Mutations in an antibody Fv against a nucleotidyltransferase family protein

Target, a nucleotidyltransferase family protein from Alphaproteobacteria: MSAPVDIRPQDLHAVWGVLSAALPKDAQVFVFGSRAKGNAKRASDLDLAVDLGRALSRAERILLAEGFEASDLPYRVDVVDLWDVSESFAAIIEGDKVALAKVEVSG

Starting Fv, with VH and VL each numbered sequentially: VH: QVQLKQSGPGLVQPSQSLSITCTVSGFSLTFSKIHWVRQSPGKGLEWLGLILTIGSEYYSPAFISRLSISEDNSKSQVFFKMNSLQADDTAIYFCARASSESGPYGMDYWGQGTSVTVSS VL: DIVMTQSQKFMSTTVGDRVSITCKASQNVEEFLAWYQQKPGQSPKLLIYSASNRHTGVPDRFTGSGSGTDFTLTISNMQSEDLADYFCQQPGSSLPFTFGGGTKLEIK

The predicted pose of the binder on its target:
């Protein structure tokens, strides 16, 4: 049994807040690295990969960077664009990736 | 060395389906984007769709209702199928690779093309 | 769809000349612009990616420039083997990844 993605619910809500503000709603978002494998420490980075079917625009890259910088997340969030990714990162992502769970937005 | 070799029929009857296989060598499909493009005298080069093997398939809105792209990574093959061909689908059909490092950089290697004629 | 316009469908030139082929995008495509060369009976060959970077093996006489919406492919010291069709494409900004209509270089 693979371990679930290791993200606190309040953190997941904050992450989706940034992603929703920066990316179109049909963007596919995955977690990779230690939090996808279930061996993350409390302060481990959150590694995200995005697939929009195109490259991220400059505006989208800026909104993501500024959004995560302004967030109260207790760790750094790194975002990789699957459309502009090195072969070494692609190999890591393919081996690890797990879809980022959606958070229900209440009222 | 990077190669994309295409196979498929050259003559198709109206309303029938077109199937083309693109067999690749010299690189891994696992990290690749394979695009499909056609070329005709009246319409020039038209992008049809792609498959990103670590992601999804993407299609031009003009063709999404009758086009499917799939792959068999173990055989290094990508499959193109288009249904309901009409005379104006007569074209040369290409598969092409986007490099493993870039989707936004363009298609660096192309298949030899499959000439398709749709005749009554 | 992003429309890629090559306003010059034909250009007459002579060996040794400097030729500039233009491409205009209907929307900002940043630097995501590719140029292709195609000779009769052959598949397109990538010349330039990311607006200004030469693909491996492309001679120095081919230069790409521009960003945003206005792009130029320049061939300095034109050679007879450069007589071909030239196409621009936006390969990464928005689906579908559209091509320009092409520019054919001919001997004057």
């Amino acid at each position: 049994m693979s371990a679930p993605v290791d993200i606190r619910p309040q953190d997941l809500h904050a992450v989706w807040g940034v992603l929703s503000a920066a990316l179109p709603k049909d963007a596919q978002v995955f977690v990779f690295g230690s939090r996808a494998k279930g061996n993350a420490k409390r302060a481990s980075d959150l590694d995200l990969a995005v697939d929009l079917g195109r490259a991220l625009s400059r505006a989208e890259r800026i909104l993501l960077a500024e959004g995560f910088e302004a967030s109260d997340l207790p760790y750094r969030v790194d975002v990789v664009d699957l459309w502009d990714v090195s072969e070494s990162f692609a190999a890591i992502i393919e081996g690890d990736k797990v879809a980022l769970a959606k958070v229900e937005v209440s009222g | 060395q990077v190669q994309l070799k295409q196979s498929g029929p050259g003559l198709v009857q109206p309303s029938q389906s077109l199937s083309i296989t693109c067999t690749v060598s010299g690189f891994s499909l696992t990290f690749s984007k394979i695009h499909w493009v056609r070329q005709s005298p009246g319409k020039g080069l038209e992008w049809l769709g792609l498959i990103l093997t670590i992601g999804s398939e993407y299609y031009s809105p003009a063709f999404i209702s009758r086009l499917s792209i799939s792959e068999d990574n173990s055989k290094s093959q990508v499959f193109f199928k288009m249904n309901s061909l009409q005379a104006d689908d007569t074209a040369i059909y290409f598969c092409a690779r986007a490099s493993s490092e870039s989707g936004p950089y363009g298609m660096d290697y192309w298949g030899q093309g499959t000439s398709v004629t749709v005749s009554s | 769809d992003i429309v890629m316009t090559q306003s010059q469908k034909f250009m007459s030139t002579t060996v040794g000349d400097r030729v500039s082929i233009t491409c205009k995008a209907s929307q900002n495509v940043e630097e995501f612009l590719a140029w292709y060369q195609q000779k009769p009976g052959q598949s397109p060959k990538l010349l330039i990616y990311s607006a200004s970077n030469r693909h491996t093996g492309v001679p120095d006489r081919f230069t790409g420039s521009g960003s945003g919406t206005d792009f130029t492919l320049t061939i300095s010291n034109m050679q007879s083997e450069d007589l071909a069709d030239y196409f621009c494409q936006q390969p990464g900004s928005s689906l579908p990844f559209t091509f320009g209509g092409g520019t054919k270089l001919e001997i004057k």

All structures and binding effects described here were predicted by computation, and none was measured.

Mutant 1. In VH, the mutations were phenylalanine 31 to arginine, lysine 33 to valine and glutamate 101 to isoleucine. Phe31 had rested on target Glu87, Ala90 and Ala91, and Lys33 on target Trp83, while Glu101 had grazed target Asp84 and Val85. The mutant ranked far worse than the starting design, which remained the incumbent. No reliable binding pose emerged. Disturbing the packing on both the target helix and Trp83 may have been responsible.

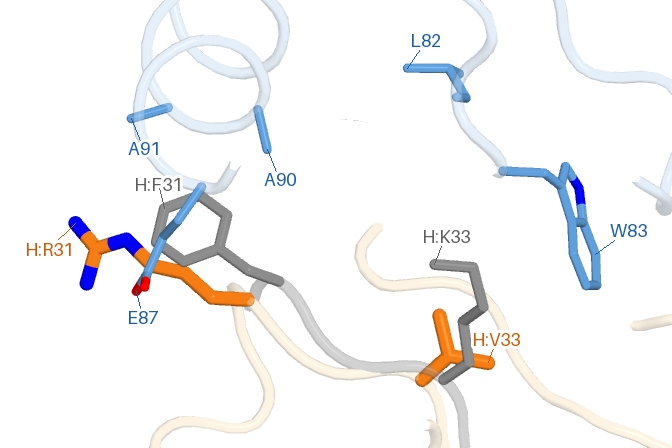
VH phenylalanine 31 to arginine and lysine 33 to valine, overlaid on the earlier pose, with old side chains gray, new ones orange and target Leu82, Trp83, Glu87, Ala90 and Ala91 blue. Each close-up shows one of several predicted models, with close polar atoms joined by dashes; the text counts only contacts that most of the models share.

Mutant 2. VH leucine 52 to arginine was combined with VL leucine 95 to tyrosine and VL phenylalanine 97 to tryptophan. Leu52 had contacted target Trp83, Leu95 target Gly53, and Phe97 target Arg54 and Trp83. Against the incumbent, this ranked far worse. The Fv could not be placed with confidence, possibly because the pocket holding Trp83 did not accommodate the added charge and bulk.

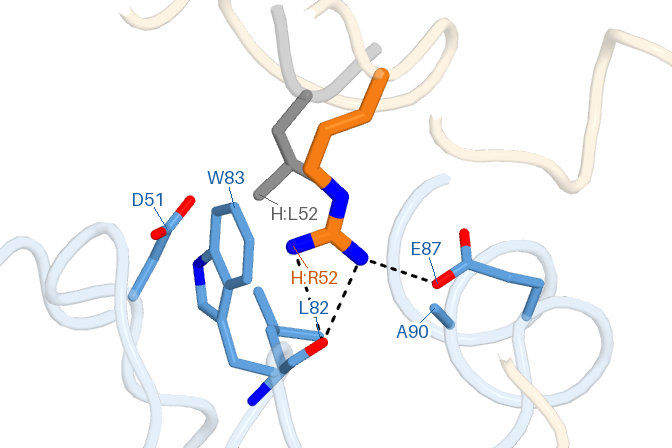
VH leucine 52 to arginine, with target Asp51, Leu82, Trp83, Glu87 and Ala90.

Mutant 3. The mutations were VH leucine 50 to arginine, VL phenylalanine 32 to tyrosine and VL glycine 92 to arginine. Leu50 had lain against target Trp83 and Phe32 against target Ala55, whose backbone hydrogen-bonded to that of Gly92. A far worse ranking followed, and the pose was uncertain. Putting a charge in the nonpolar surroundings of Trp83 was one plausible cause, and crowding Ala55 another.

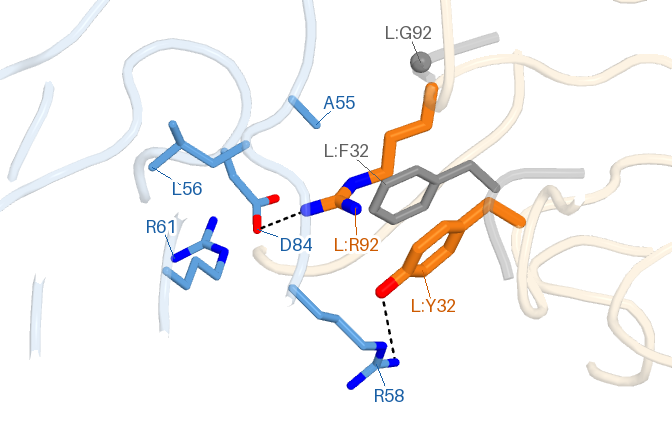
VL glycine 92 to arginine and phenylalanine 32 to tyrosine, with target Ala55, Leu56, Arg58, Arg61 and Asp84.

Mutant 4. VH leucine 52 to phenylalanine came with VH aspartate 108 to alanine. Leu52, in CDR-H2, had touched target Trp83, whereas Asp108 had no consistent target contact. The pair ranked worse than the incumbent. Phe52 lay against target Asp51 and Leu82, and VH Tyr58 lost its hydrogen bond to the target Gly53 backbone. The larger ring may have displaced Tyr58, although an indirect effect of Ala108 could not be excluded.

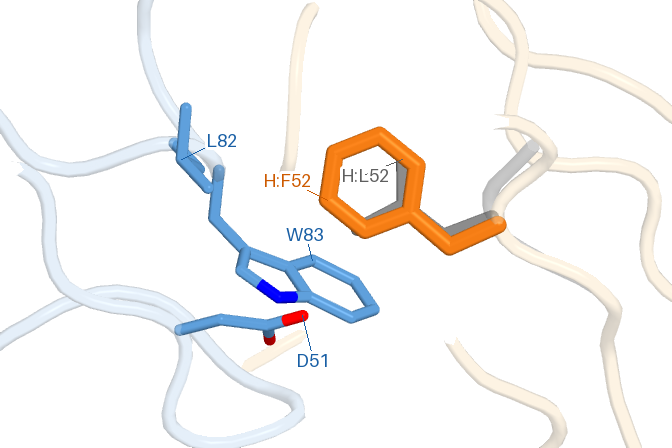
VH leucine 52 to phenylalanine, with target Asp51, Leu82 and Trp83.

Mutant 5. This carried VH serine 100 to tryptophan, VL serine 94 to glutamine and VL phenylalanine 97 to glycine. Ser100 had brushed target Val85, Ser94 had no stable target partner, and Phe97 had packed against target Arg54 and Trp83. It ranked far worse, with no convincing pose. Removing the Phe97 ring probably left a cavity, and Trp100 may have been too large for its place in CDR-H3.

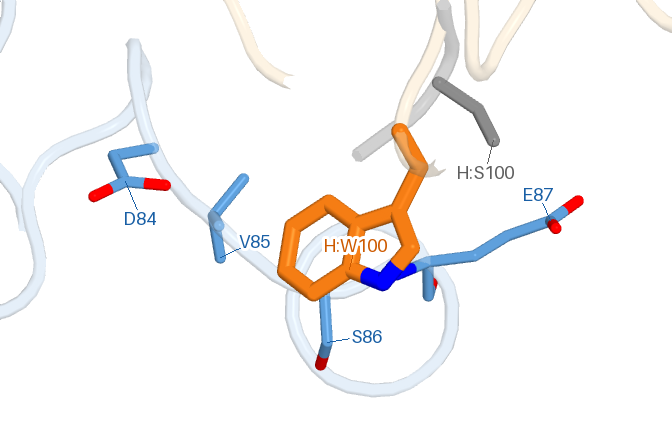
VH serine 100 to tryptophan, overlaid on the earlier pose, with target Asp84, Val85, Ser86 and Glu87.

Mutant 6. VH aspartate 108 to alanine was paired with VL leucine 95 to arginine. Only Leu95, in CDR-L3, had steadily touched the target, at Gly53. The ranking was essentially unchanged, and the incumbent stayed. Arg95 kept that packing and hydrogen-bonded to the backbone of target Leu52 and Gly53. Among other shifts, VH Ser32 gained a hydrogen bond to target Glu87, while VH Ile54 and Ser56 lost theirs to target Lys97 and Gln28. Gains and losses may have cancelled.

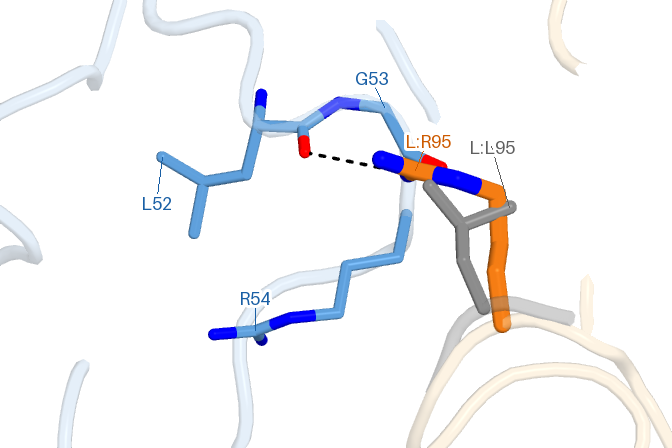
VL leucine 95 to arginine, with target Leu52, Gly53 and Arg54.

Mutant 7. The mutations were VH phenylalanine 31 to tyrosine and VL leucine 95 to threonine. Phe31 had covered target Glu87, Ala90 and Ala91, and Leu95 had met target Gly53. This mutant ranked worse. Tyr31 kept the helix contacts and also reached target Glu94, but Thr95 hardly reached Gly53. The cost may have come from that lost packing or from the added bulk against the helix.

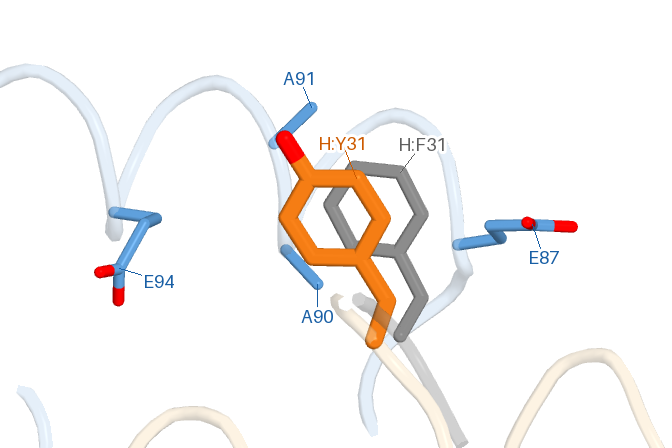
VH phenylalanine 31 to tyrosine, with target Glu87, Ala90, Ala91 and Glu94.

Mutant 8. CDR-H2 received VH glycine 55 to tyrosine and VH tyrosine 58 to serine. Gly55 had grazed target Asp51. Tyr58 had hydrogen-bonded to target Asp51 and the Gly53 backbone while resting on Gly53 and Trp83. The result ranked far worse, and no dependable complex was predicted. Serine was probably too short to replace those interactions, and a ring at VH 55 may have clashed.

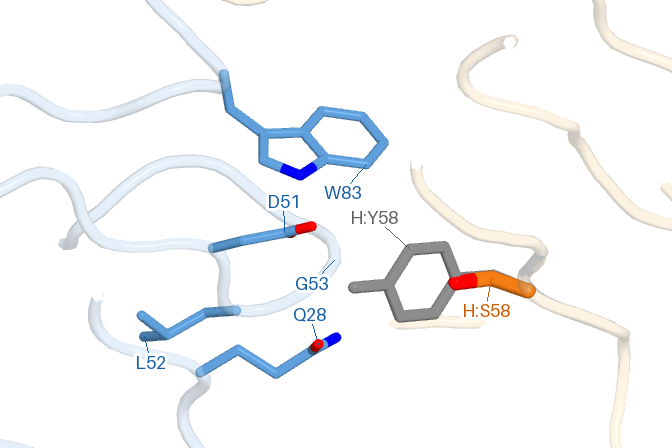
VH tyrosine 58 to serine, overlaid on the earlier pose, with target Gln28, Asp51, Leu52, Gly53 and Trp83.

Mutant 9. In VH, the mutations were leucine 52 to alanine, serine 56 to valine and glycine 103 to lysine. Leu52 had packed against target Trp83, which Gly103 only brushed, and Ser56 had hydrogen-bonded to target Gln28. Together they ranked far worse, leaving the pose unresolved. Alanine may have withdrawn support from Trp83 while lysine crowded it.

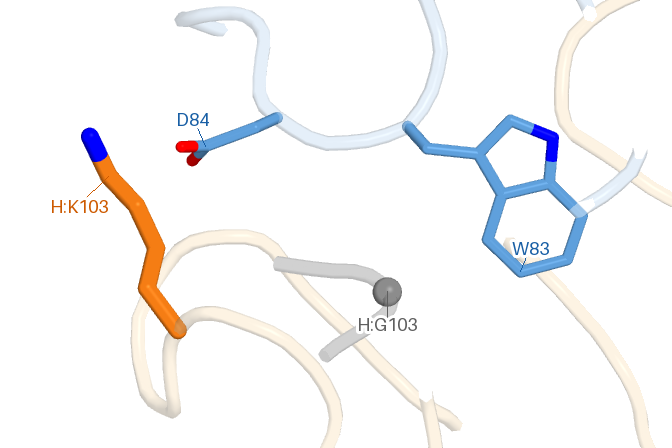
VH glycine 103 to lysine, overlaid on the earlier pose, with target Trp83 and Asp84.

Mutant 10. VH phenylalanine 31 to glycine accompanied VL leucine 95 to arginine. Phe31, in CDR-H1, had sat on target Glu87, Ala90 and Ala91, and Leu95 on target Gly53. The mutant ranked better and became the incumbent. Gly31 only skimmed the helix, while Arg95 again bonded to the backbone of target Leu52 and Gly53, a natural role for a long hydrogen-bond donor. VH Tyr58 gained a hydrogen bond to target Gln28, and VL Glu30 a salt bridge to target Arg61. Comparison with mutant 6 suggested that removing the ring let the Fv settle better, though that mutant also differed at VH 108.

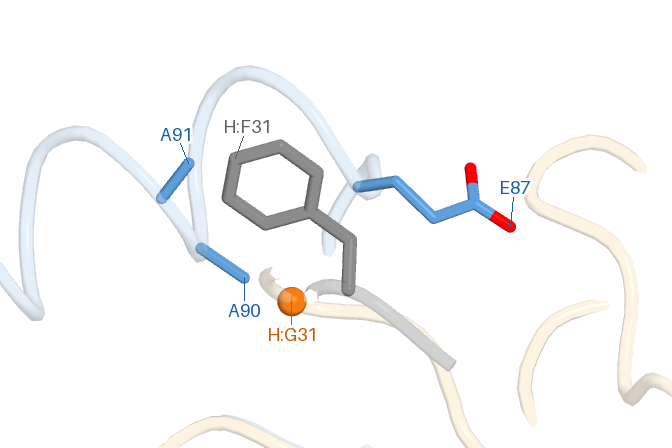
VH phenylalanine 31 to glycine, with target Glu87, Ala90 and Ala91.

Mutant 11. The new incumbent received VH arginine 97 to tyrosine and VL serine 93 to aspartate. Arg97 had made marginal contact with target Glu87, and Ser93 with target Arg54. The ranking was far worse. Tyr97 packed against Glu87 and hydrogen-bonded to it, Asp93 stayed marginal, and the salt bridge from VL Glu30 to target Arg61 disappeared. These contacts hardly explained so large a drop, though losing a positive charge near Glu87 may have mattered.

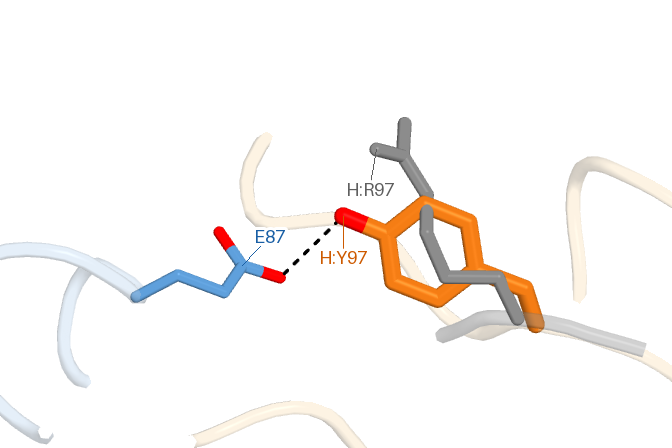
VH arginine 97 to tyrosine, with target Glu87.

Mutant 12. VH alanine 98 to arginine was combined with VL glycine 92 to glutamine. Ala98 had no persistent target contact, and Gly92 had shared a backbone hydrogen bond with target Ala55. Relative to the incumbent, the pair ranked worse. Arg98 reached target Trp83, and Gln92 both contacted Ala55 and bonded to its backbone. However, hydrogen bonds from VH Ile54 to target Lys97 and from VL Glu30 to target Arg58 were lost, suggesting that central bulk had loosened the interface edges.

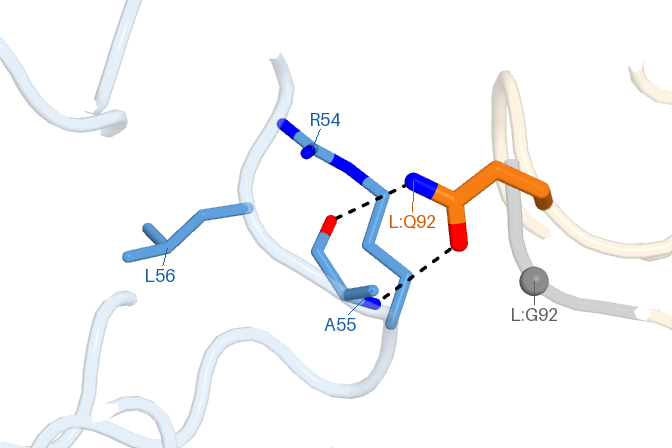
VL glycine 92 to glutamine, with target Arg54, Ala55 and Leu56.

Mutant 13. The mutations were VH serine 56 to arginine, VL arginine 95 to leucine and VL phenylalanine 97 to leucine. Ser56 had bonded to target Gln28 and Arg95 to the target Leu52 and Gly53 backbone, while Phe97 had lain against target Arg54 and Trp83. This ranked far worse. Arg56 touched Gln28 and Leu95 touched Gly53 and Trp83, both without hydrogen bonds, and Leu97 made no lasting contact. The polar contacts gained by VH Tyr58 and VL Glu30 in mutant 10 also vanished. The new packing apparently could not offset these losses.

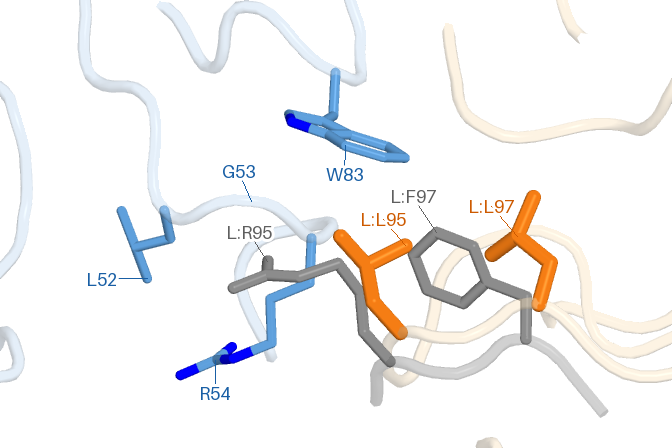
VL arginine 95 to leucine and phenylalanine 97 to leucine, with target Leu52, Gly53, Arg54 and Trp83.

Mutant 14. This carried VH threonine 30 to glutamate, VH glycine 31 to alanine and VL arginine 95 to phenylalanine. Thr30 had rested on target Ala91, Gly31 had skimmed the same helix, and Arg95 had bonded to the target Leu52 and Gly53 backbone. It ranked far worse and yielded no trustworthy pose. Phenylalanine lacks arginine's side-chain donors, and Glu30 may have been repelled by target Glu87 and Glu94.

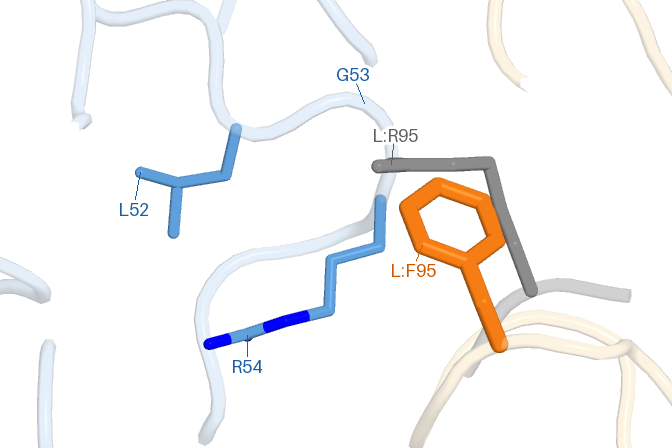
VL arginine 95 to phenylalanine, with target Leu52, Gly53 and Arg54.

Mutant 15. In VH, the mutations were leucine 52 to phenylalanine, serine 56 to valine and arginine 97 to lysine. Leu52 had lightly touched target Asp51, Leu82 and Trp83, Ser56 had bonded to target Gln28, and Arg97 had grazed target Glu87. The combination ranked better and replaced the incumbent. Phe52 packed against Asp51 and Leu82, Val56 brushed Asp51, and VH Lys97 formed a salt bridge with Glu87. VH Lys33 and Gly103 gained hydrogen bonds to target Leu82 and Asp84, respectively. Since Phe52 had made similar contacts in mutant 4, the salt bridge seemed a likelier contributor, but no mutation was isolated.

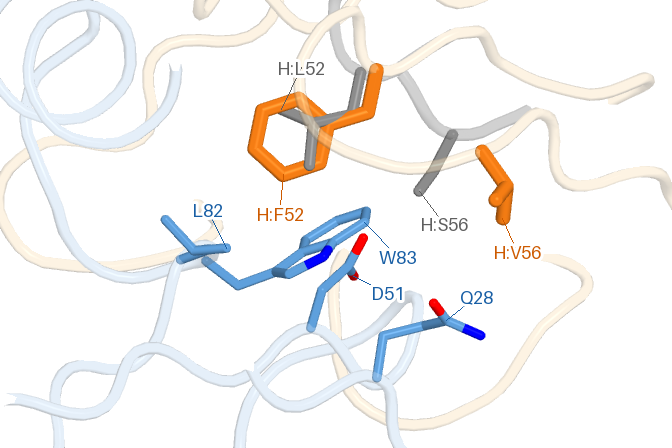
VH leucine 52 to phenylalanine and serine 56 to valine, with target Gln28, Asp51, Leu82 and Trp83.

Mutant 16. VH glycine 55 to threonine came with VH valine 56 to serine. Both old residues had only grazed target Asp51. The mutant ranked better, and both mutations were kept. Thr55 packed against target Phe30 and Asp51 and hydrogen-bonded to the latter, while Ser56 recovered its bond to target Gln28. VH Ser32 gained a hydrogen bond to target Glu87, although VH Lys33 lost its bond to target Leu82. Small hydroxyl-bearing side chains appeared to suit these partly polar strands, with threonine also offering a methyl group for packing.

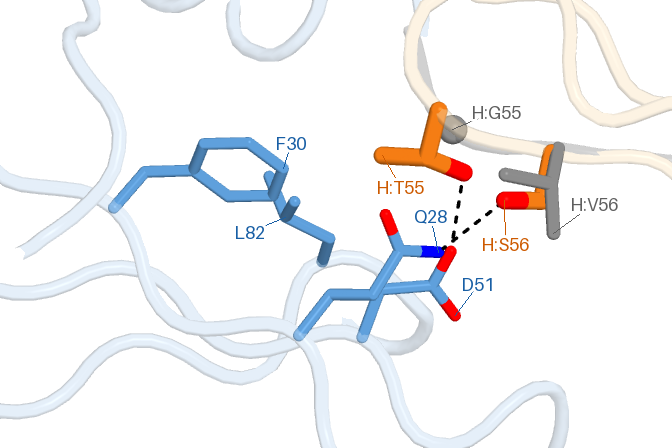
VH glycine 55 to threonine and valine 56 to serine, with target Gln28, Phe30, Asp51 and Leu82.

Mutant 16 was the best design overall, ranking far better than the start, with a confidently predicted interface. It differed from the start by VH Gly31, Phe52, Thr55 and Lys97 and by VL Arg95.

Final Fv: VH: QVQLKQSGPGLVQPSQSLSITCTVSGFSLTGSKIHWVRQSPGKGLEWLGLIFTITSEYYSPAFISRLSISEDNSKSQVFFKMNSLQADDTAIYFCAKASSESGPYGMDYWGQGTSVTVSS VL: DIVMTQSQKFMSTTVGDRVSITCKASQNVEEFLAWYQQKPGQSPKLLIYSASNRHTGVPDRFTGSGSGTDFTLTISNMQSEDLADYFCQQPGSSRPFTFGGGTKLEIK

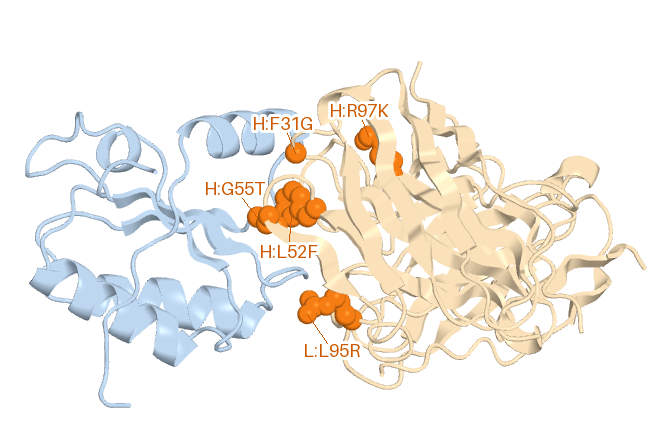
The final complex, with the target pale blue, the Fv pale orange and side chains that differ from the start as orange spheres.

The predictions favored a binder that enclosed target Trp83 with largely nonpolar packing, supplied by VH Lys33, Leu50 and Phe52 and VL Phe97. Around that core they favored well-placed hydrogen-bond donors: hydroxyls at VH Thr55, Ser56 and Tyr58 for target Gln28 and Asp51, and arginine at VL 95 for the backbone of target Leu52 and Gly53. At the acidic target helix, the preferred combination was glycine at VH 31 with lysine at VH 97 paired to target Glu87. On the other flank, VL Phe32 and Gly92 held target Ala55, while VL Glu30 and Glu31 engaged target Arg58.

The predictions disfavored mutants that put arginine at VH 50 or 52, removed the rings of VH Tyr58 or VL Phe97, lost the positive charge at VH 97 or VL 95, or added an acid at VH 30. The same held for large side chains at VH 55, 98, 100 or 103 or at VL 92. Every mutant combined mutations, so these preferences for individual positions remained inferences.